# An antibody Fv against ThiS: the interface, residue by residue

The target was the thiamine biosynthesis protein ThiS from Verrucomicrobiota: MAAKVIVFMNGKARQVNSDRTVMEIVGEMKLEPSSVLVERNGEALLRQEWGEKKVEHGDRLEFVKVVAGG

The starting binder was this antibody Fv: VH: QVQLVESGGGLIQPGGSLRLSCAVSGFTVSGNAMTWVRQAPGKGLEWVSVIQEDGDTDYADSVVGRFTISRDNSKNTLYLQMNSLRAEDTAVYYCASLVEFDSGSKYFAYWGQGTLVTVSS VL: DIQMTQSPSTLSASVGDRVTITCRASQSISKSLAWYQQKPGKAPKLLIYDASSLLSGVPSRFSGSGSGTEFTLTISSLQPDDFATYYCQQRYGSSPFTFGQGTKVDIK

A model of the two together, with the target as the first chain:
Amino acid sequence: MAAKVIVFMNGKARQVNSDRTVMEIVGEMKLEPSSVLVERNGEALLRQEWGEKKVEHGDRLEFVKVVAGG
Amino acid sequence: QVQLVESGGGLIQPGGSLRLSCAVSGFTVSGNAMTWVRQAPGKGLEWVSVIQEDGDTDYADSVVGRFTISRDNSKNTLYLQMNSLRAEDTAVYYCASLVEFDSGSKYFAYWGQGTLVTVSS
Amino acid sequence: DIQMTQSPSTLSASVGDRVTITCRASQSISKSLAWYQQKPGKAPKLLIYDASSLLSGVPSRFSGSGSGTEFTLTISSLQPDDFATYYCQQRYGSSPFTFGQGTKVDIK
Repeated sequence: MAAKVIVFMNGKARQVNSDRTVMEIVGEMKLEPSSVLVERNGEALLRQEWGEKKVEHGDRLEFVKVVAGG
Repeated sequence: QVQLVESGGGLIQPGGSLRLSCAVSGFTVSGNAMTWVRQAPGKGLEWVSVIQEDGDTDYADSVVGRFTISRDNSKNTLYLQMNSLRAEDTAVYYCASLVEFDSGSKYFAYWGQGTLVTVSS
Repeated sequence: DIQMTQSPSTLSASVGDRVTITCRASQSISKSLAWYQQKPGKAPKLLIYDASSLLSGVPSRFSGSGSGTEFTLTISSLQPDDFATYYCQQRYGSSPFTFGQGTKVDIK
């Protein structure tokens, strides 16, 4: 059974189940995967990891739009 | 690390004013509903005020017209302006955040450690 | 406003005891009820939400039940860390957000 955890998404706290992946959260936020970068707890999370990385209690997720030329 | 730190408490005479602050780290005050809850010495918990994500506010009947909740999003800080203080306002004042849970209900999931306000002659 | 009444106000128990605390709402609140634990000099801690759901990190000896107007918090086998005051809180609709008056669990 998935645990009941609290995560932070761009500074907003929300309770989710711990079986939720970063990719699923990106989808819930209606973000295009190709247009965003994700930091987890201050560290960049590689795009190929998003489908496997499940959230943990207290995770701080920052979603940043990719700007061309950057 | 989530941290809520209240300050501004102290001893004040009836009729006086104080402003409490709650410095927040780990999440944004603008993105989350924020509350004040108080506890008189040896008594239970009493909700005081809420400011919603959209800025809407509400107050307990015991404080409406005397207390004002506000926030400064650039400093990530919640405030409670307390005017016309009375002896019955003596309490530890906690700031707390509401978190939306999977049912859609919000519960007070993060709390500061409180600041004491004593209203006495 | 919805009034929340807890019973008992105080109870004495020994390590290993089964403890049950009751909370009654003055009108139906469906399952919109939380339980908090508070130790002296500390802020309350959320244990249970939606009447029966445990937050991650809360020991499994804690359980909640009920719906409507009658709710219980149960500690199946009391541990030294569980001596505290417990509050219920209704979250039905908008403010005000009312708490029960608290139940102090003391060591026997």

Binder residues are marked HC (heavy chain) or LC (light chain) and numbered sequentially along each chain, not by an antibody scheme. Residues with neither mark belong to the target. Every structure and binding effect described here was computed, not measured.

The site lay mainly on the target strands running from Lys4 to Phe8 and from Lys12 to Gln15, with Gly11 in the loop between them. At the start, CDR-H1 lay against Phe8, Gly11 and Lys12, and CDR-H2 also reached Lys12. CDR-H3 packed on Ile6 and Phe8 and paired its backbone with that of Gln15, while the light chain met Lys4, Val5 and Ile6. Each design was made from, and compared with, the best one so far, called the parent.

## The lysines and the base of CDR-H3

After HC Gly26→Asp, HC Gly31→Ala, HC Glu53→Asp and LC Tyr49→Phe, the binder was predicted to bind tighter, and this design became the parent. HC Gly26 had only grazed Phe8 and Arg60, whereas HC Asp26 made a hydrogen bond to Arg60 through its backbone. HC Ala31 kept the backbone bond to Lys12 and added packing, and the shorter HC Asp53 preserved the salt bridge to that lysine. LC Phe49, lacking the tyrosine hydroxyl, packed on Gln15 as well as Lys4. Elsewhere, HC Glu100 and HC Asp102 engaged Arg14, while HC Thr28 lost its bonds to Gly11. This design alone could not divide the credit among the changes.

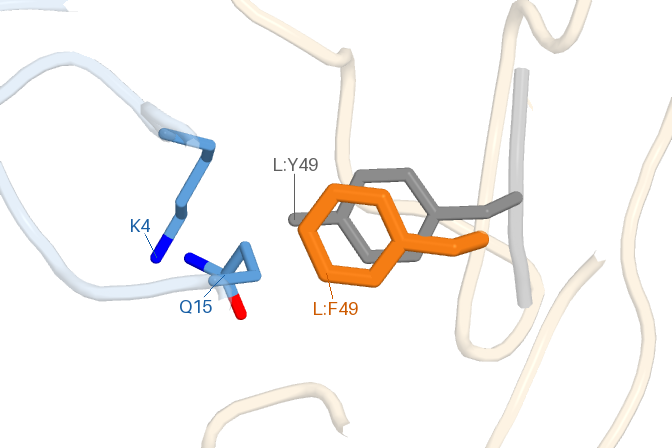
LC Tyr49→Phe beside Lys4 and Gln15, with the old side chain in gray, the new one in orange and target residues in blue. In every panel, a dashed line is a polar contact in that particular model; some don't hold up in repeat predictions, and the text doesn't count them.

The HC Ala109→Val change was predicted to help binding and was carried forward. The alanine had brushed Ile6, and the valine made no steady target contact in this model, so the contacts did not explain the gain. A larger, branched side chain may have steadied the base of CDR-H3.

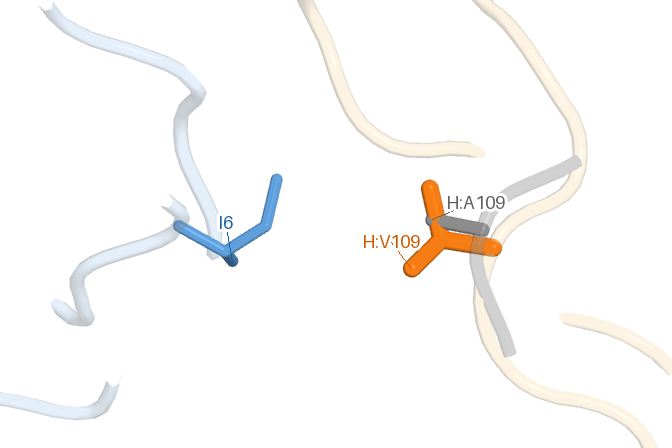
HC Ala109→Val near Ile6.

With HC Asp26→Gly, LC Phe49→Tyr and LC Gly93→Arg, the binder was expected to bind less tightly, and the parent stayed. HC Gly26 gave up the bond to Arg60. LC Tyr49 formed a hydrogen bond to Gln15 in place of packing on it and Lys4, and LC Arg93 found no steady partner. HC Thr28 regained a bond to Gly11, but LC Leu55 and LC Ser56 lost their hold on the strand from Lys4 to Ile6. A loosened light-chain edge was one plausible cause.

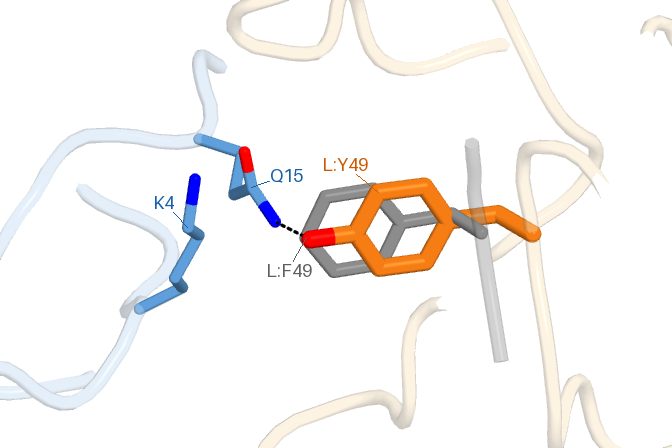
LC Phe49→Tyr beside Lys4 and Gln15.

## CDR-H1 and the light-chain edge

HC Ala33→Ser was introduced next, and the predicted affinity held steady, so the change was not kept. Neither side chain had a lasting contact with the target, which probably explained why an added hydroxyl mattered so little. HC Asp102 picked up packing on Val16 without evident benefit.

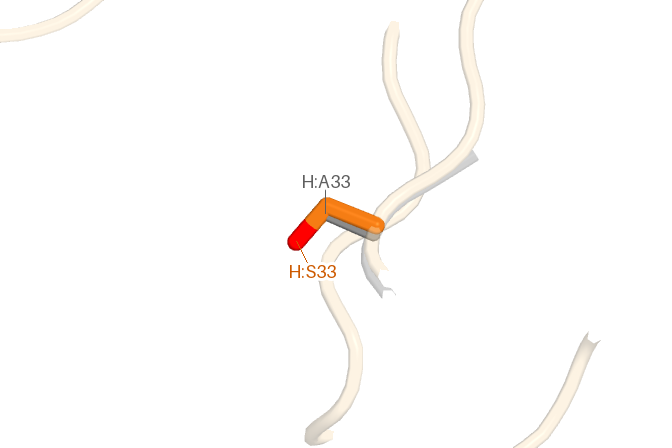
HC Ala33→Ser, with no target residue close enough to be drawn.

When HC Asp26→Leu, HC Asn32→Arg, LC Phe49→Trp and LC Ser56→Thr were introduced, the predicted complex was far weaker, and the design was dropped. No reliable pose emerged, so only the parent's contacts offered clues. There, the compact amide of HC Asn32 bonded to the backbone of Gly11 and Ala13 and packed on Lys12. An arginine would struggle to match that geometry and would bring positive charge beside the lysine. The other changes disturbed positions touching Arg60, Lys4, Val5 and Gln15, so any could have contributed.

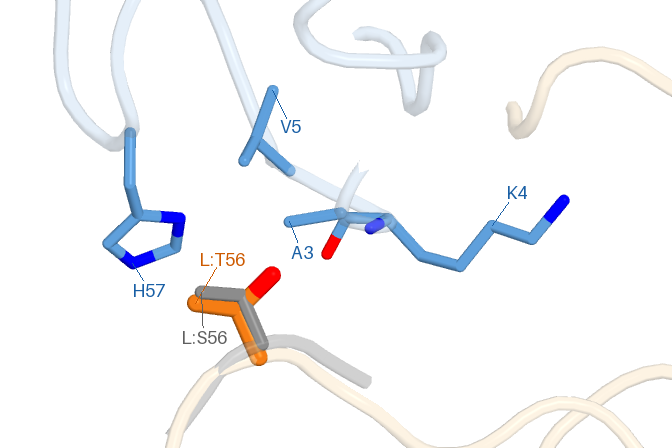
LC Ser56→Thr, laid onto the parent's pose, with Ala3, Lys4, Val5 and His57.

After HC Phe27→Tyr, HC Ala33→Ser and HC Gln52→Tyr, the model indicated tighter binding, and all were carried into a new parent. HC Tyr27 kept the aromatic packing on Phe8 and also reached Ala13. Neither HC Ser33 nor HC Tyr52 touched the target steadily, and the serine had been neutral alone. The wider reach of HC Tyr27 was the most visible explanation, although an indirect effect of HC Tyr52 remained possible.

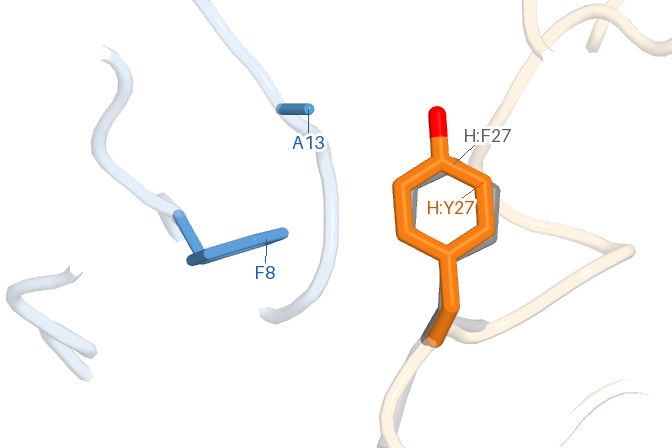
HC Phe27→Tyr against Phe8 and Ala13.

The combination of HC Asp26→Gly, HC Ser33→Ala and LC Phe49→Tyr was predicted to hurt binding badly and was discarded. Its placement on the target was too uncertain to read. It removed the residues that had met Arg60 and packed on Lys4 and Gln15, which seemed likelier causes than the change at HC position 33, away from the target.

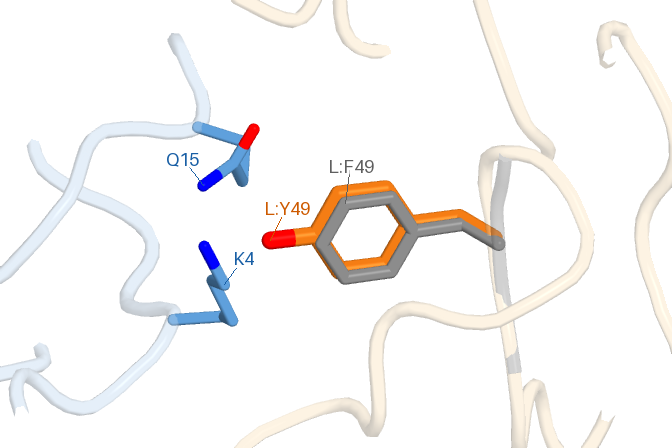
LC Phe49→Tyr, laid onto the parent's pose, with Lys4 and Gln15.

With LC Phe49→Tyr alone, the binder was expected to bind much less tightly, so the phenylalanine stayed. The parent's ring packed on Lys4 and Gln15, but the tyrosine scarcely reached either, and new packing of HC Thr28 on Gly11 did not compensate. This design isolated the hydroxyl. Tyrosine had touched Lys4 or Gln15 in earlier models but had never packed on both, suggesting that the plain ring fitted better against their aliphatic stems.

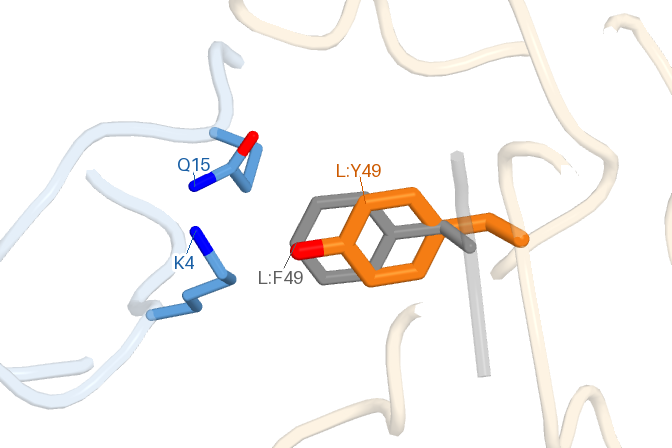
LC Phe49→Tyr next to Lys4 and Gln15.

## Around Lys4, Lys12, Arg14 and Gln15

The next design carried HC Phe101→Leu, LC Phe49→Val and LC Ser53→Ala, and its predicted affinity fell, leaving the parent in place. HC Leu101 still packed on Gln15, but the smaller LC Val49 reached only Lys4. LC Ala53 packed on Lys4, which the serine had merely skimmed. HC Asp102 traded its salt bridge with Arg14 for one with Lys4, while HC Glu100 left Arg14 and HC Asn32 stopped packing on Lys12. The extra contacts around Lys4 apparently did not repay those losses.

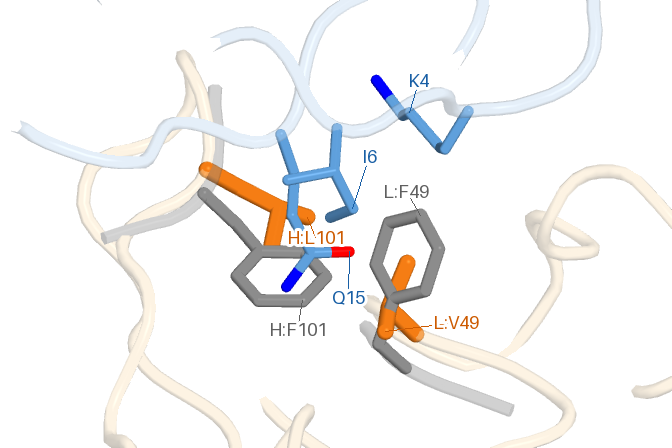
HC Phe101→Leu and LC Phe49→Val with Lys4, Ile6 and Gln15.

When HC Ala31→Gly was introduced, the modelled complex was weaker, and the alanine was retained. Without the methyl group, packing on Lys12 dwindled to a faint touch. HC Glu100 also lost its packing on Arg14, though HC Phe101 gained some on Ile6. The methyl probably helped by covering the lysine's hydrocarbon stem, and perhaps by making the loop less flexible.

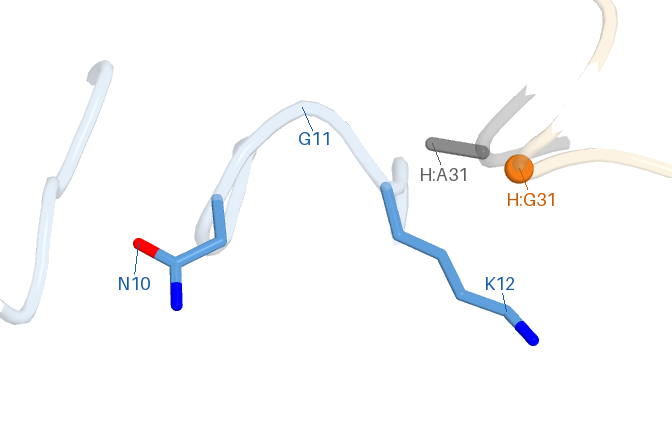
HC Ala31→Gly beside Asn10, Gly11 and Lys12.

After LC Leu54→Glu, the binder was predicted to bind as before, and the parent was unchanged. Both side chains sat at the margin of Lys4, and the new carboxylate formed no salt bridge. LC Leu55 gained packing on Lys4 as LC Ser56 lost it on Val5. An opposite charge in the neighborhood was evidently not enough.

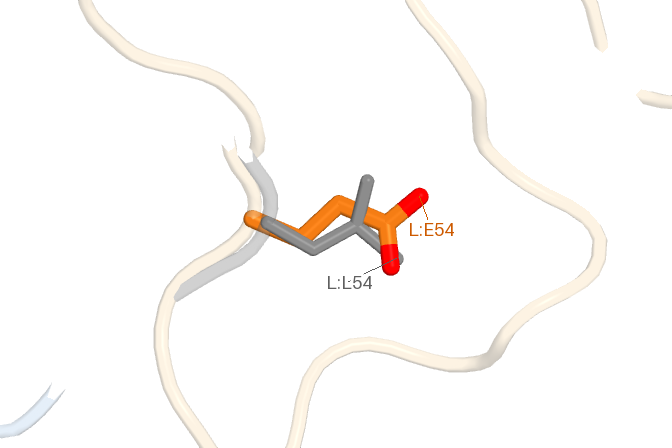
LC Leu54→Glu, with no target residue near enough to be shown.

The HC Glu100→Gln change was predicted to hurt binding severely and was not kept. In the parent, the glutamate packed on Arg14 and paired its backbone with Gln15, but the glutamine design yielded no dependable pose. Glutamine is nearly the same size and has the same backbone, so the lost negative charge was the likely cause. Near Arg14 and Lys12, that charge may have mattered even without a salt bridge.

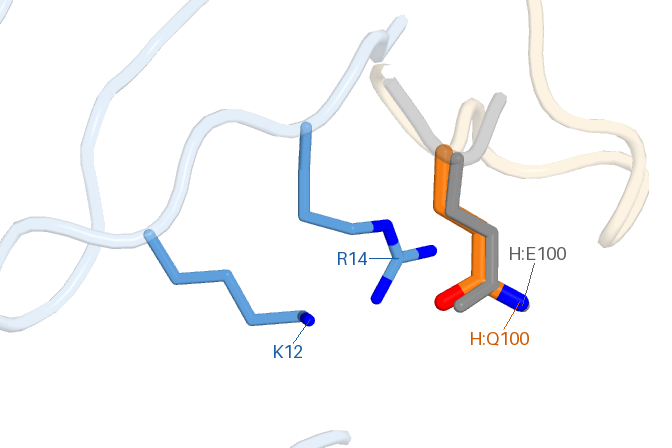
HC Glu100→Gln, laid onto the parent's pose, with Lys12 and Arg14.

With HC Phe101→Tyr, LC Leu54→Arg and LC Ser56→Gly, the binder was expected to bind far less tightly, and the design was set aside. The model could not place it with confidence. The changes added a hydroxyl to the ring that had packed on Gln15, put positive charge near Lys4 and removed the side chain that had touched Val5. Their effects could not be separated.

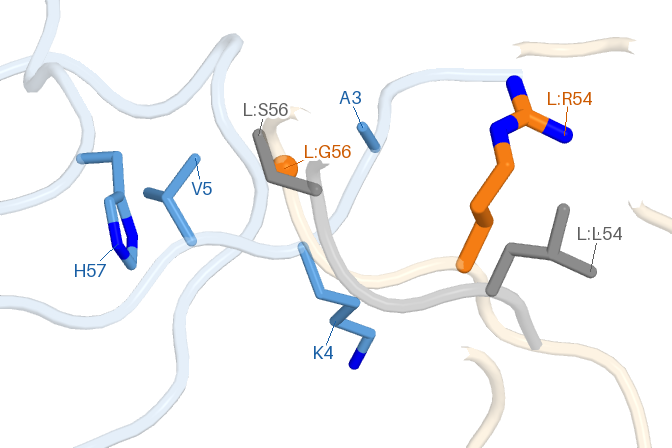
LC Ser56→Gly and LC Leu54→Arg with Ala3, Lys4, Val5 and His57.

## Around Phe8, Gly11 and Arg60

HC Asp26→Glu, HC Tyr27→Val, HC Val109→Leu and HC Tyr110→Met were made together, and the predicted affinity fell steeply, so none was kept. Again there was no trustworthy pose. In the parent, both tyrosines packed on Phe8, and HC Val109 by now packed on Ile6. Removing both rings plausibly stripped the cover from this hydrophobic patch, though the longer side chains at HC positions 26 and 109 could also have interfered.

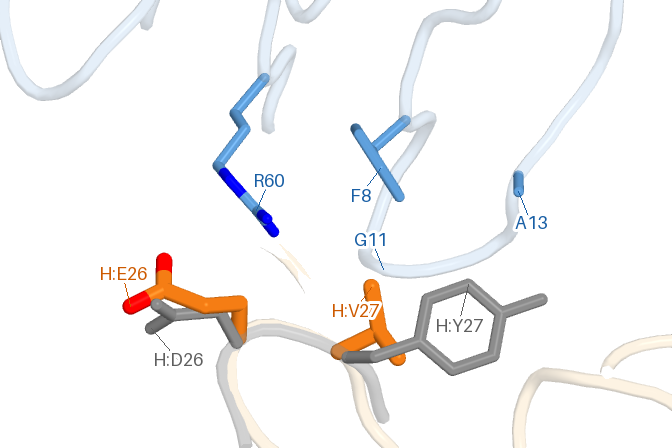
HC Tyr27→Val and HC Asp26→Glu, laid onto the parent's pose, with Phe8, Gly11, Ala13 and Arg60.

When HC Asp26→Thr, HC Asp53→Thr and LC Phe49→Leu were introduced, the computed complex was much weaker, and the parent stood. With no credible pose, the explanation was tentative. The design removed acids near Arg60 and Lys12, ruling out the HC Asp53 salt bridge, and also lost the ring that had spanned Lys4 and Gln15.

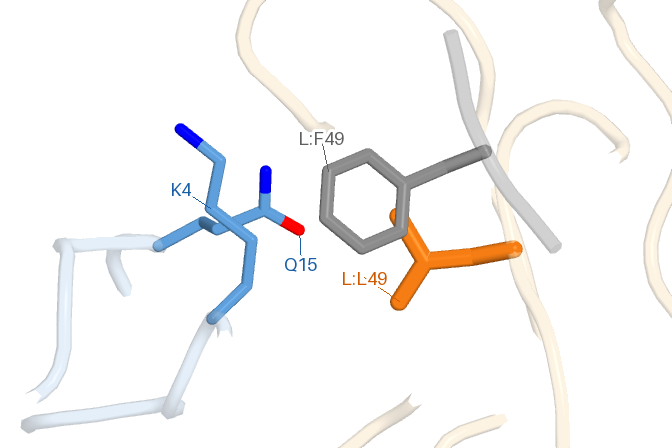
LC Phe49→Leu with Lys4 and Gln15.

After HC Thr28→Ile, HC Tyr110→Val and LC Ser56→Gly, the binder was predicted to bind far more loosely, and the changes were dropped. HC Ile28 packed on Gly11 and bonded to its backbone, where the threonine had made only glancing contact. HC Val110 still touched Phe8, though with a smaller side chain. LC Gly56 kept the backbone bond to Lys4 but lost Val5. HC Asp26 exchanged its backbone bond to Arg60 for packing and a salt bridge, and HC Ala31 gained a bond to Lys12. However, HC Tyr27 left Ala13 and HC Asn32 stopped packing on Lys12. Thinner packing may have outweighed the new polar contacts.

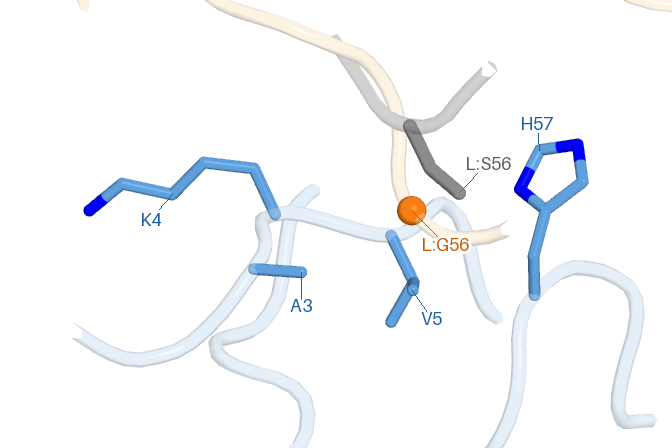
LC Ser56→Gly with Ala3, Lys4, Val5 and His57.

The HC Thr28→Asn change was predicted to be neutral for binding and was not adopted. The asparagine packed on Gly11 more than the threonine had, while HC Glu100 lost its packing on Arg14. Here too, closer contact with Gly11 brought no net gain.

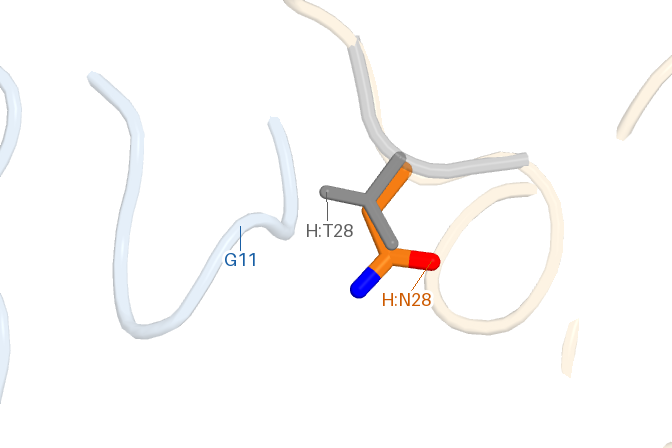
HC Thr28→Asn beside Gly11.

## What this surface asks of a binder

The best design overall was the parent that introduced HC Tyr27: VH: QVQLVESGGGLIQPGGSLRLSCAVSDYTVSANSMTWVRQAPGKGLEWVSVIYDDGDTDYADSVVGRFTISRDNSKNTLYLQMNSLRAEDTAVYYCASLVEFDSGSKYFVYWGQGTLVTVSS VL: DIQMTQSPSTLSASVGDRVTITCRASQSISKSLAWYQQKPGKAPKLLIFDASSLLSGVPSRFSGSGSGTEFTLTISSLQPDDFATYYCQQRYGSSPFTFGQGTKVDIK

It differed from the start by HC Asp26, HC Tyr27, HC Ala31, HC Ser33, HC Tyr52, HC Asp53, HC Val109 and LC Phe49. It was predicted to bind far better than the starting Fv, with moderate confidence in the modelled interface.

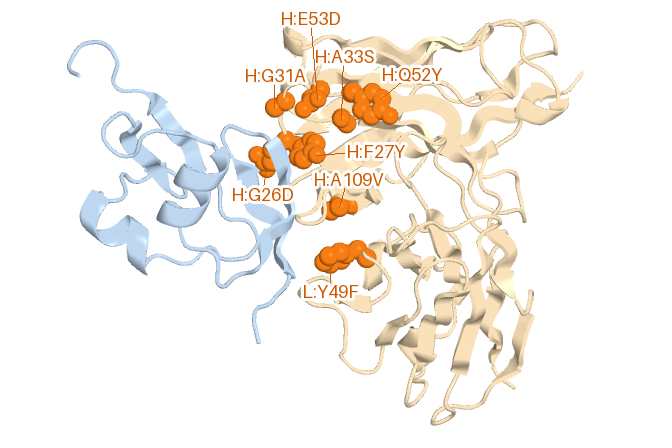
The whole final complex, with the target in pale blue, the binder in pale orange and the side chains that differ from the start as orange spheres.

The predictions favored acidic side chains facing this basic surface. The clearest case was HC Glu100 beside Arg14. HC Asp53 paired with Lys12, HC Asp26 sat by Arg60, and HC Asp102 bridged to Arg14 and Arg20, although it also lay near the like-charged Glu28. None of those aspartates was tested alone.

They also favored well-fitted nonpolar packing. Single changes supported a phenylalanine at LC position 49 against Lys4 and Gln15, an alanine at HC position 31 against Lys12, and a valine at HC position 109 near Ile6. Evidence from combined changes pointed to keeping HC Tyr27 and HC Tyr110 on Phe8, HC Phe101 on Gln15, and the small polar HC Asn32 and LC Ser56 along the target's backbone.

In the final parent, the predictions argued against a hydroxyl on LC Phe49, a neutral amide in place of HC Glu100 and a glycine at HC position 31. Less directly, they discouraged shrinking the rings around Phe8 or placing arginines near the target's lysines. HC positions 28 and 33 and LC position 54 tolerated the polar changes tried singly, but gained nothing from them.